# Shaping a nanobody against an EthD domain protein

The target was an EthD domain-containing protein from Streptomyces brasiliensis.

Target sequence: MHIGSACELLVIFARAAEGRREEFVSWYDTVHVPEILAAFPELTEAVRYDLSDIQPHSEANPFGELAEGRPFDSVAVYRVHGSAREVWARIRTCELTRSDAFDYSNLGVLFATA

Starting nanobody, numbered sequentially like the target: QVQLQESGGGLVQAGGSLRLSCAVSGSIVTFNVQGWYRQAPGKQREFVASIADKGDTTYRDSVKGRFTISRDNAKNTVYLQMNSLKPEDTAVYYCNAFNFNKGSGVPMPLYWGQGTQVTVSS

Modelled complex:
Amino acid sequence: MHIGSACELLVIFARAAEGRREEFVSWYDTVHVPEILAAFPELTEAVRYDLSDIQPHSEANPFGELAEGRPFDSVAVYRVHGSAREVWARIRTCELTRSDAFDYSNLGVLFATA
Amino acid sequence: QVQLQESGGGLVQAGGSLRLSCAVSGSIVTFNVQGWYRQAPGKQREFVASIADKGDTTYRDSVKGRFTISRDNAKNTVYLQMNSLKPEDTAVYYCNAFNFNKGSGVPMPLYWGQGTQVTVSS
Repeated sequence: MHIGSACELLVIFARAAEGRREEFVSWYDTVHVPEILAAFPELTEAVRYDLSDIQPHSEANPFGELAEGRPFDSVAVYRVHGSAREVWARIRTCELTRSDAFDYSNLGVLFATA
Repeated sequence: QVQLQESGGGLVQAGGSLRLSCAVSGSIVTFNVQGWYRQAPGKQREFVASIADKGDTTYRDSVKGRFTISRDNAKNTVYLQMNSLKPEDTAVYYCNAFNFNKGSGVPMPLYWGQGTQVTVSS
């Protein structure tokens, strides 16, 4: 049986509140990601990376402001069995545990499709 | 293999208390994060509480002050003490456990129990 032949990615760029990165990473990894995976079974895997301090300079790179302005310090990649757009819409309306260590004003979201 | 088994659920009157247990057995019995989740009919599974390896705890706002998560490492068991229960707490309660990998590109495995029913009557 072939379950969910379309496999997409939901990619979330995030940033800790000023001065609270250790708290943010701990909360994100131990509360936030597990809560999302529990609430949305179409999300089959998740990994959070620290975003590298060293990024390509922007002159030939369309993500230049992302690289130079450092609006994010983490990237989380969710594997989606189904539509990343649809699961993101549900995530945005879901009541999830919040943290004062998460800077909700700086969030990037990308969908990648097969 | 890793198995998590919940127990302690049941029927209780509003205002009452229950203590849930989650026993871990198998090839891995030590985890740096363990937690409790719940799912009411027709709703998504939601976070209730977690405890980290240094004893740090986190609670869903609606249960703070009423629920307490604790861990007995000698028994490989995590508890959820639920006081002042409300009908809104009615759900199947699941425990989970995992070891998170700081900065790793490897997917984080989550282990789940099969659930225990908690029913709070008014």

All structures and binding effects here are computed predictions that only experiments could confirm.

## CDR2 and the CDR3 loop

The first mutant combined p.Ser50Val in CDR2 with p.Phe98Thr in CDR3, and it was expected to bind about as well as the starting design, which remained the template for further swaps. Like the serine before it, binder Val50 only grazed target Thr30 and Val31. The small Thr98 gave up the phenylalanine's contacts with target Thr30 and Pro34, and binder Pro107 lost touch with target Val47. The contacts did not explain why these losses cost nothing overall.

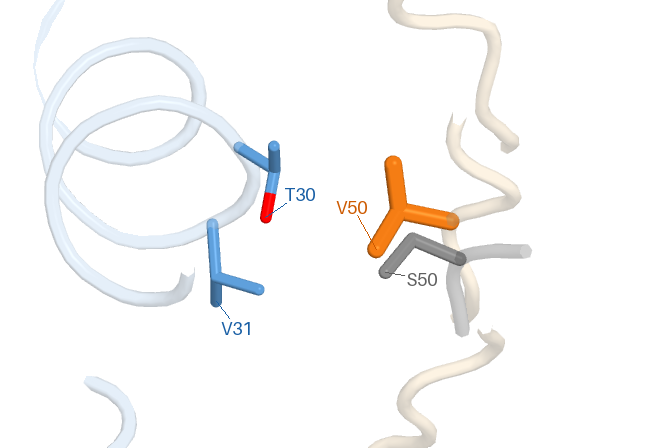
The p.Ser50Val swap near target Thr30 and Val31, with the old side chain in gray, the new one in orange and target residues in blue. Throughout, dashed lines are the polar contacts of just the one model drawn; some don't hold up in repeat predictions, and the text doesn't count them.

Further along CDR3, p.Pro107Arg left predicted binding essentially unchanged. The proline had rested against Glu45 and Val47 on a target strand. Arginine kept the Glu45 contact and added a salt bridge there but let go of Val47, while binder Phe47 picked up target Thr97. Exposed salt bridges compete with water, which may be why this one brought no gain. The swap was not kept.

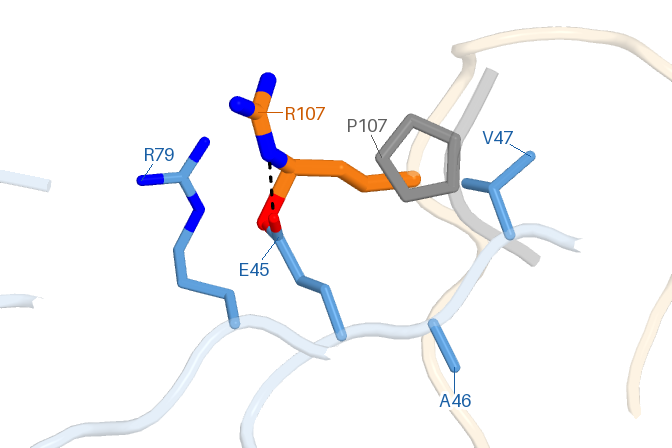
The p.Pro107Arg swap with target Glu45, Ala46, Val47 and Arg79.

A mutant carrying p.Ser104Arg, also in CDR3, was expected to be neither a stronger nor a weaker binder. The serine had only brushed target Arg48 and Tyr49, and the arginine found no lasting partner. Its long, charged side chain probably stayed in the solvent, and the template stood.

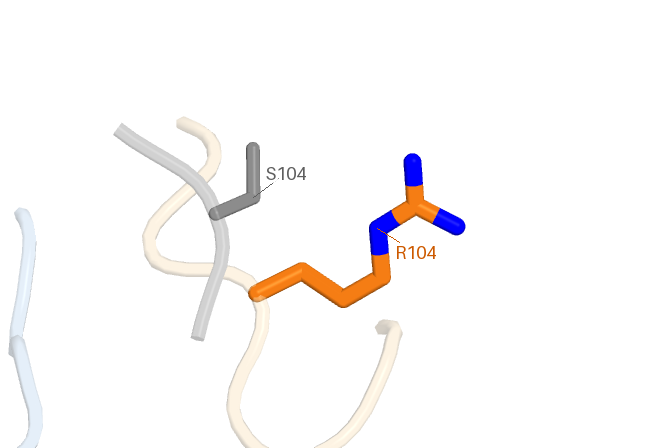
The p.Ser104Arg swap, with no target residue close enough to draw.

With p.Phe98Leu, the nanobody was expected to be a weaker binder. Binder Phe98 had lain against Thr30 and Pro34 in a target helix, whereas the leucine mutant could not be placed on the target with confidence and was dropped. Aromatic rings often sit well against proline, but losing the ring was an incomplete explanation, since threonine had been tolerated here alongside p.Ser50Val.

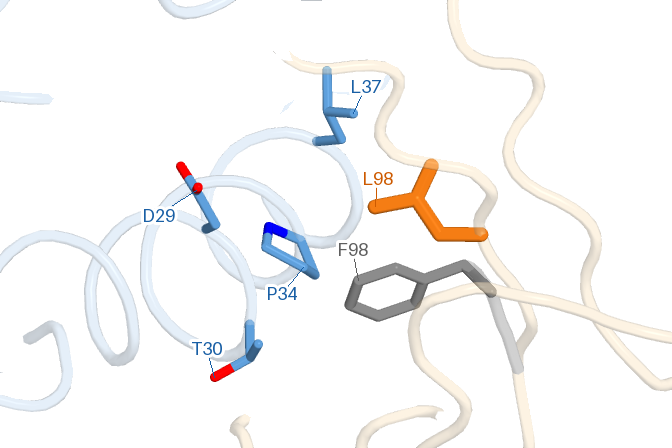
The p.Phe98Leu swap with target Asp29, Thr30, Pro34 and Leu37.

The p.Ser104Asn mutant was expected to be a weaker binder than the template, and its position on the target was uncertain. The original serine's faint contact with target Arg48 and Tyr49 offered little explanation, particularly as the much larger arginine had done no harm. The template kept Ser104.

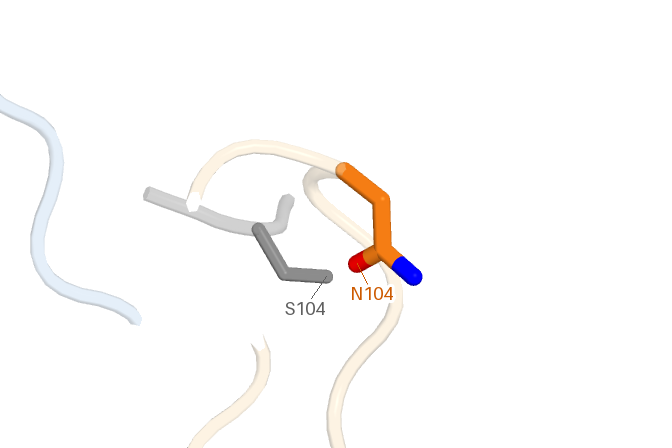
The p.Ser104Asn swap, with no target residue within drawing range.

## CDR3 along the target helix

Next came p.Leu110Met, a mutant expected to be a much stronger binder. The methionine met the same target residues as the leucine had, Pro34 and Leu37. Elsewhere, binder framework residue Gln44 gained a hydrogen bond to the backbone of target Ala39. Methionine is unbranched and flexible, so it may have fitted this hydrophobic patch more comfortably and let the framework settle closer. This mutant became the template.

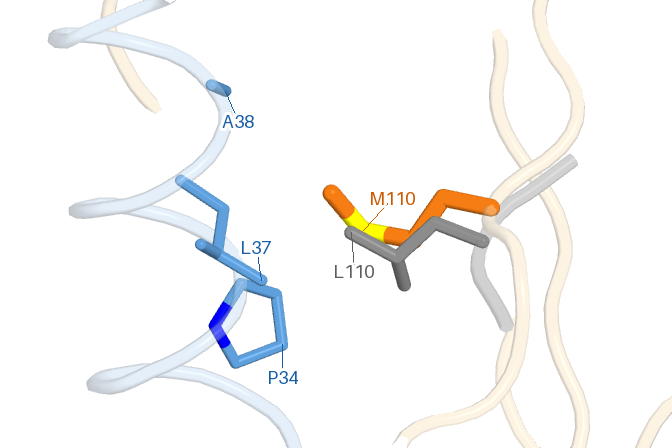
The p.Leu110Met swap with target Pro34, Leu37 and Ala38.

Shrinking another CDR3 side chain through p.Phe100Val was expected to give a stronger binder. The phenylalanine had touched both Asp29 and Thr30 of the target, while valine touched only Asp29. A bulky ring may have been an awkward neighbour for these polar residues, although the contacts alone did not account for the gain. Val100 joined Met110 in the template.

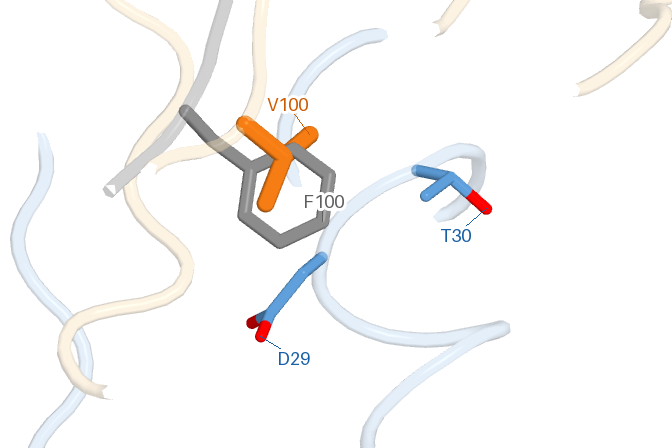
The p.Phe100Val swap with target Asp29 and Thr30.

## CDR3 beside the target strand

On this updated template, p.Pro107Arg again made no real difference to predicted binding. Binder Pro107 by now had no stable contact with the target. Arginine reached target Glu45, this time without a salt bridge, and that touch was apparently too little to matter. The proline stayed.

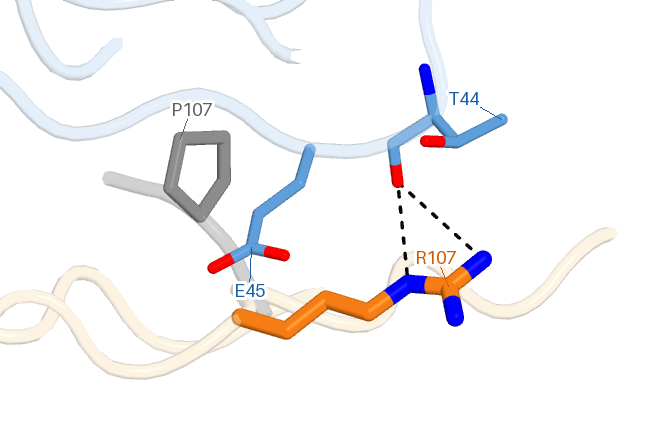
The p.Pro107Arg swap with target Thr44 and Glu45, the old binder overlaid on the new pose.

The neighbouring swap, p.Val106Tyr, was expected to yield an equally strong binder and was not adopted. Both the valine and the tyrosine merely skimmed target Val47. A large ring can bury plenty of surface, but this one seemed to have nothing to lie against.

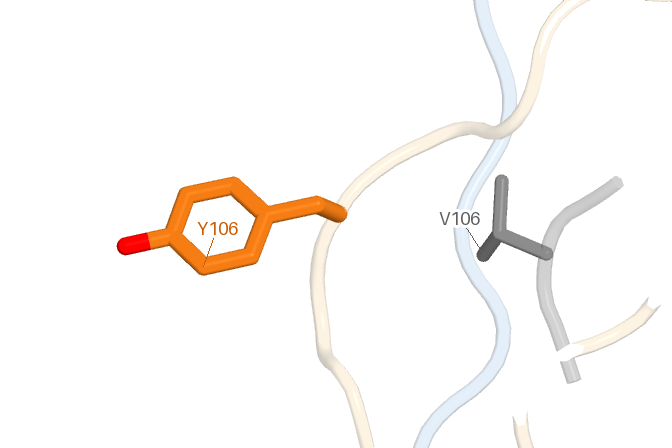
The p.Val106Tyr swap, with the old binder overlaid on the new pose and no target residue near enough to draw.

For p.Gly103Lys, the prediction was a binder on a par with the template. Neither glycine nor lysine engaged the target in any lasting way. The loop evidently accepted a long, charged side chain here without profiting from it, and Gly103 remained.

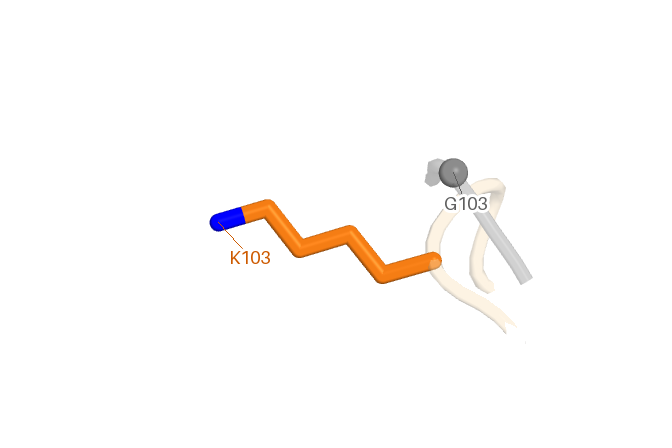
The p.Gly103Lys swap, with no target residue close enough to show.

A double mutant, p.Pro107Arg with p.Met108Tyr, was expected to be a stronger binder. Neither old residue had held a consistent contact in the template. Now Arg107 leaned on target Val47, and Tyr108 spread across Val33, Pro34 and Leu37 of the target helix and Ala46 of the strand.

The broad ring appeared well suited to the hydrophobic surface between helix and strand. Because arginine alone had been neutral on the same template, tyrosine was the likelier source of the gain, though the two might have cooperated. Both swaps were carried forward.

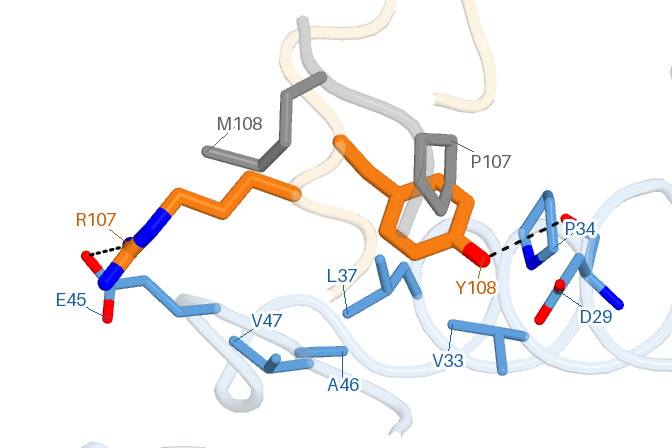
The p.Met108Tyr and p.Pro107Arg swaps with target Asp29, Val33, Pro34, Leu37, Glu45, Ala46 and Val47.

## The surface around target Pro34, and CDR1

Introducing another tyrosine with p.Met110Tyr was expected to make a weaker binder. Methionine had reached both Pro34 and Leu37 on the target, but the tyrosine held only Leu37. A rigid ring probably could not follow the helix surface as the flexible chain had, so the template retained Met110.

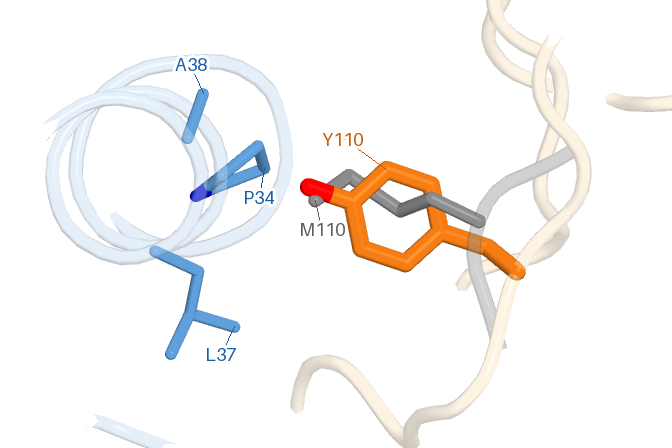
The p.Met110Tyr swap with target Pro34, Leu37 and Ala38.

The p.Tyr108Leu mutant was expected to be a weaker binder and was set aside. Where the tyrosine had covered target Val33, Pro34, Leu37 and Ala46, leucine made only glancing contact with the last two. A new contact between binder Tyr37 and target Glu35 did not compensate. Hydrophobicity alone seemed insufficient at position 108 without the ring's reach and flat face.

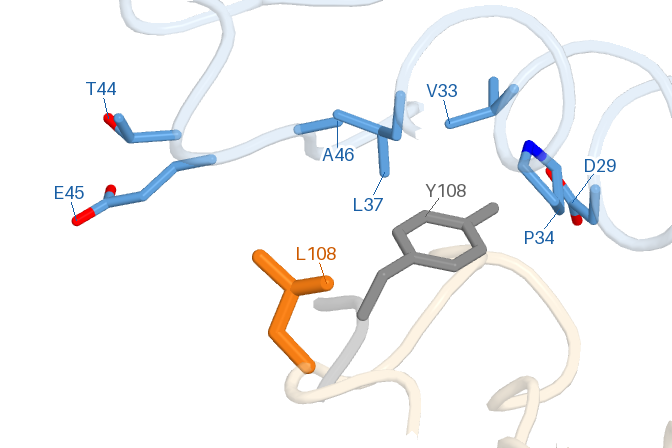
The p.Tyr108Leu swap with target residues including Val33, Pro34, Leu37 and Ala46.

Pairing p.Val33Leu in CDR1 with p.Arg107Lys in CDR3 produced a mutant expected to be a weaker binder. Binder Leu33 still touched target Thr30, as valine had, but Lys107 lost the arginine's contact with target Val47.

The rest of the interface shifted too. Binder Phe47 gained a backbone hydrogen bond to target Glu35, binder Arg60 formed a salt bridge with the same glutamate, and binder Tyr108 hydrogen-bonded to the backbone of target Ala46. Meanwhile, binder Gln44 lost its bond to target Ala39, and binder Met110 slipped off target Leu37. The new polar contacts apparently did not repay these losses. Neither swap could be blamed individually, and neither was kept.

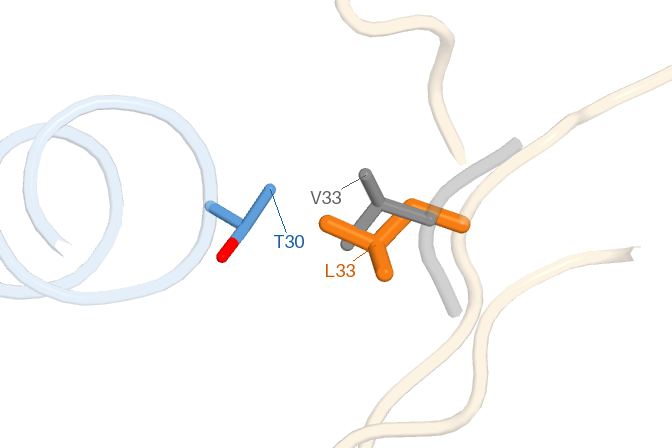
The p.Val33Leu swap beside target Thr30.

A weaker binder was the expectation for p.Tyr108Lys. The tyrosine's contacts with target Val33, Pro34, Leu37 and Ala46 all vanished, and lysine made no stable ones of its own. Its charged tip would likely favor water over this hydrophobic patch, and its slender chain could not replace a ring. Tyr108 stayed in the template.

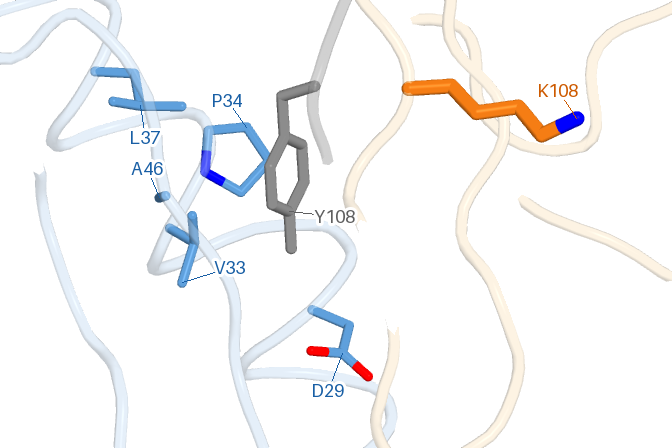
The p.Tyr108Lys swap with target Asp29, Val33, Pro34, Leu37 and Ala46.

Cutting a side chain back with p.Met110Ala was expected to give a much weaker binder, and the mutant was discarded. Alanine reached neither target Pro34 nor Leu37, both of which methionine had covered. Together with the leucine and tyrosine results, this suggested that position 110 needed enough length to reach the helix and enough flexibility to fit it.

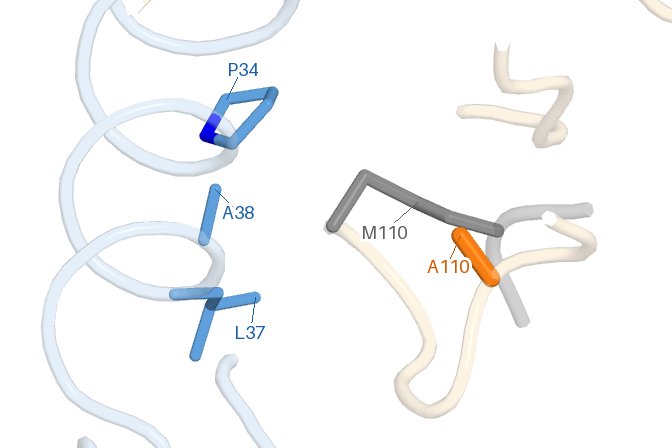
The p.Met110Ala swap with target Pro34, Leu37 and Ala38.

## Around target Asp29 and Thr30

In CDR2, p.Ala52Thr was expected to make the nanobody a stronger binder. The alanine had made no lasting contact, whereas threonine reached target Thr30. Its slightly larger, partly polar side chain plausibly filled a small gap beside a similarly mixed surface. This mutant became the template.

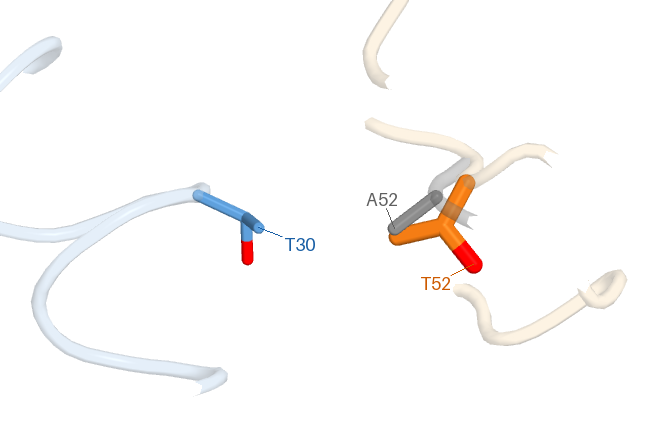
The p.Ala52Thr swap beside target Thr30.

The p.Val100Ile mutant was expected to be about as strong a binder as the template. Isoleucine sat against target Asp29 just as valine had, and its extra carbon found no new partner. Either branched side chain seemed to serve where phenylalanine had fared less well, and valine was retained.

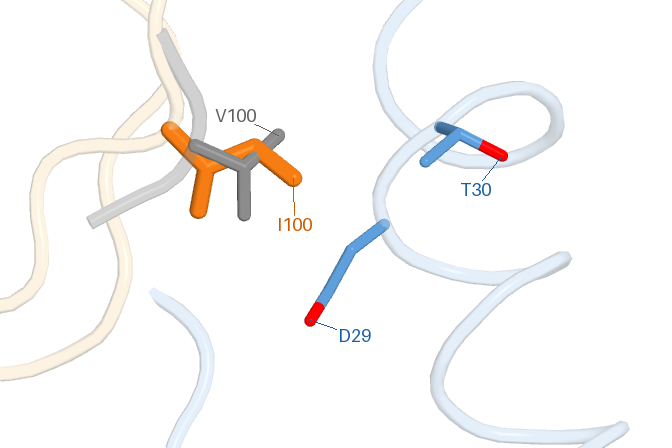
The p.Val100Ile swap with target Asp29 and Thr30.

Back in CDR1, p.Val33Asn was expected to result in a weaker binder. Binder Asn33 kept the valine's contact with target Thr30, but binder Thr52 lost its own contact with that residue. The compact valine may have helped the two binder side chains sit together against the helix, an arrangement the polar amide disturbed. The swap was not taken up.

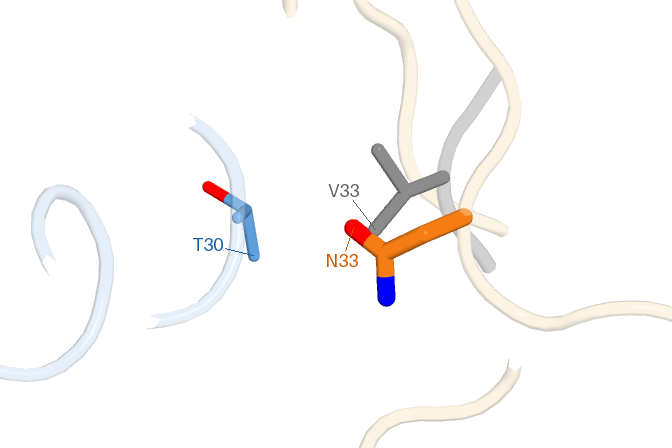
The p.Val33Asn swap beside target Thr30.

## The whole interface

The best design overall carried p.Ala52Thr, p.Phe100Val, p.Pro107Arg, p.Met108Tyr and p.Leu110Met. It was expected to be a much stronger binder than the starting nanobody, and its interface was modelled with confidence.

Final sequence: QVQLQESGGGLVQAGGSLRLSCAVSGSIVTFNVQGWYRQAPGKQREFVASITDKGDTTYRDSVKGRFTISRDNAKNTVYLQMNSLKPEDTAVYYCNAFNVNKGSGVRYPMYWGQGTQVTVSS

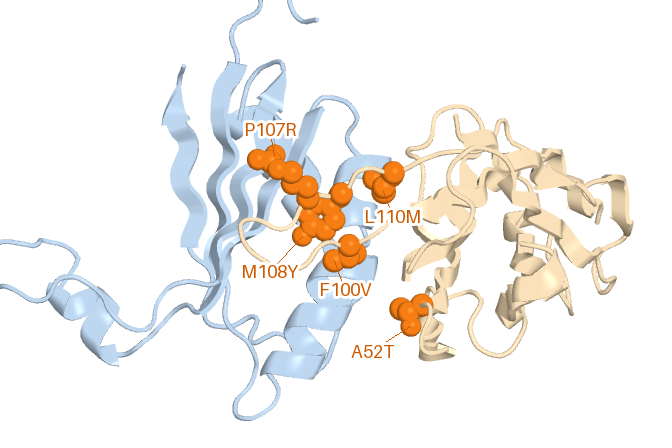
The final complex, with the target in pale blue, the binder in pale orange and side chains that differ from the start as orange spheres.

## What this target wants from a binder

The predictions favored close coverage of the target's helical surface from Asp29 to Ala39, especially the hydrophobic patch around Pro34 and Leu37. Binder position 110 did best with flexible methionine, ahead of leucine, tyrosine and alanine. Position 108 did best with tyrosine, whose ring spanned helix and strand and which, in the final model, also hydrogen-bonded to target Asp29.

Near target Asp29 and Thr30, the predictions favored compact, branched side chains on the binder: valine at 33, threonine at 52, and valine or isoleucine at 100. Binder Phe98, against target Thr30 and Pro34, looked worth keeping, although the evidence there was mixed.

The unchanged framework supported these loop contacts. Binder Tyr37, Arg45 and Trp112 met target Ala38, binder Phe47 lay against target Val31 and Glu35, binder Gln44 bonded to the backbone of target Ala39, and binder Arg60 paired with target Glu95. Along the target strand, binder Val106 made a backbone hydrogen bond with Arg48, and binder Arg107 touched Val47.

The predictions argued against a tiny side chain or a rigid ring at binder position 110, leucine or lysine at 108, leucine at 98, and asparagine at 33 or 104. Adding only charge or bulk at 103, 104, 106 or 107 brought no expected benefit, even when a salt bridge formed. The predicted gains came mainly with side chains that matched the shape of the helix surface.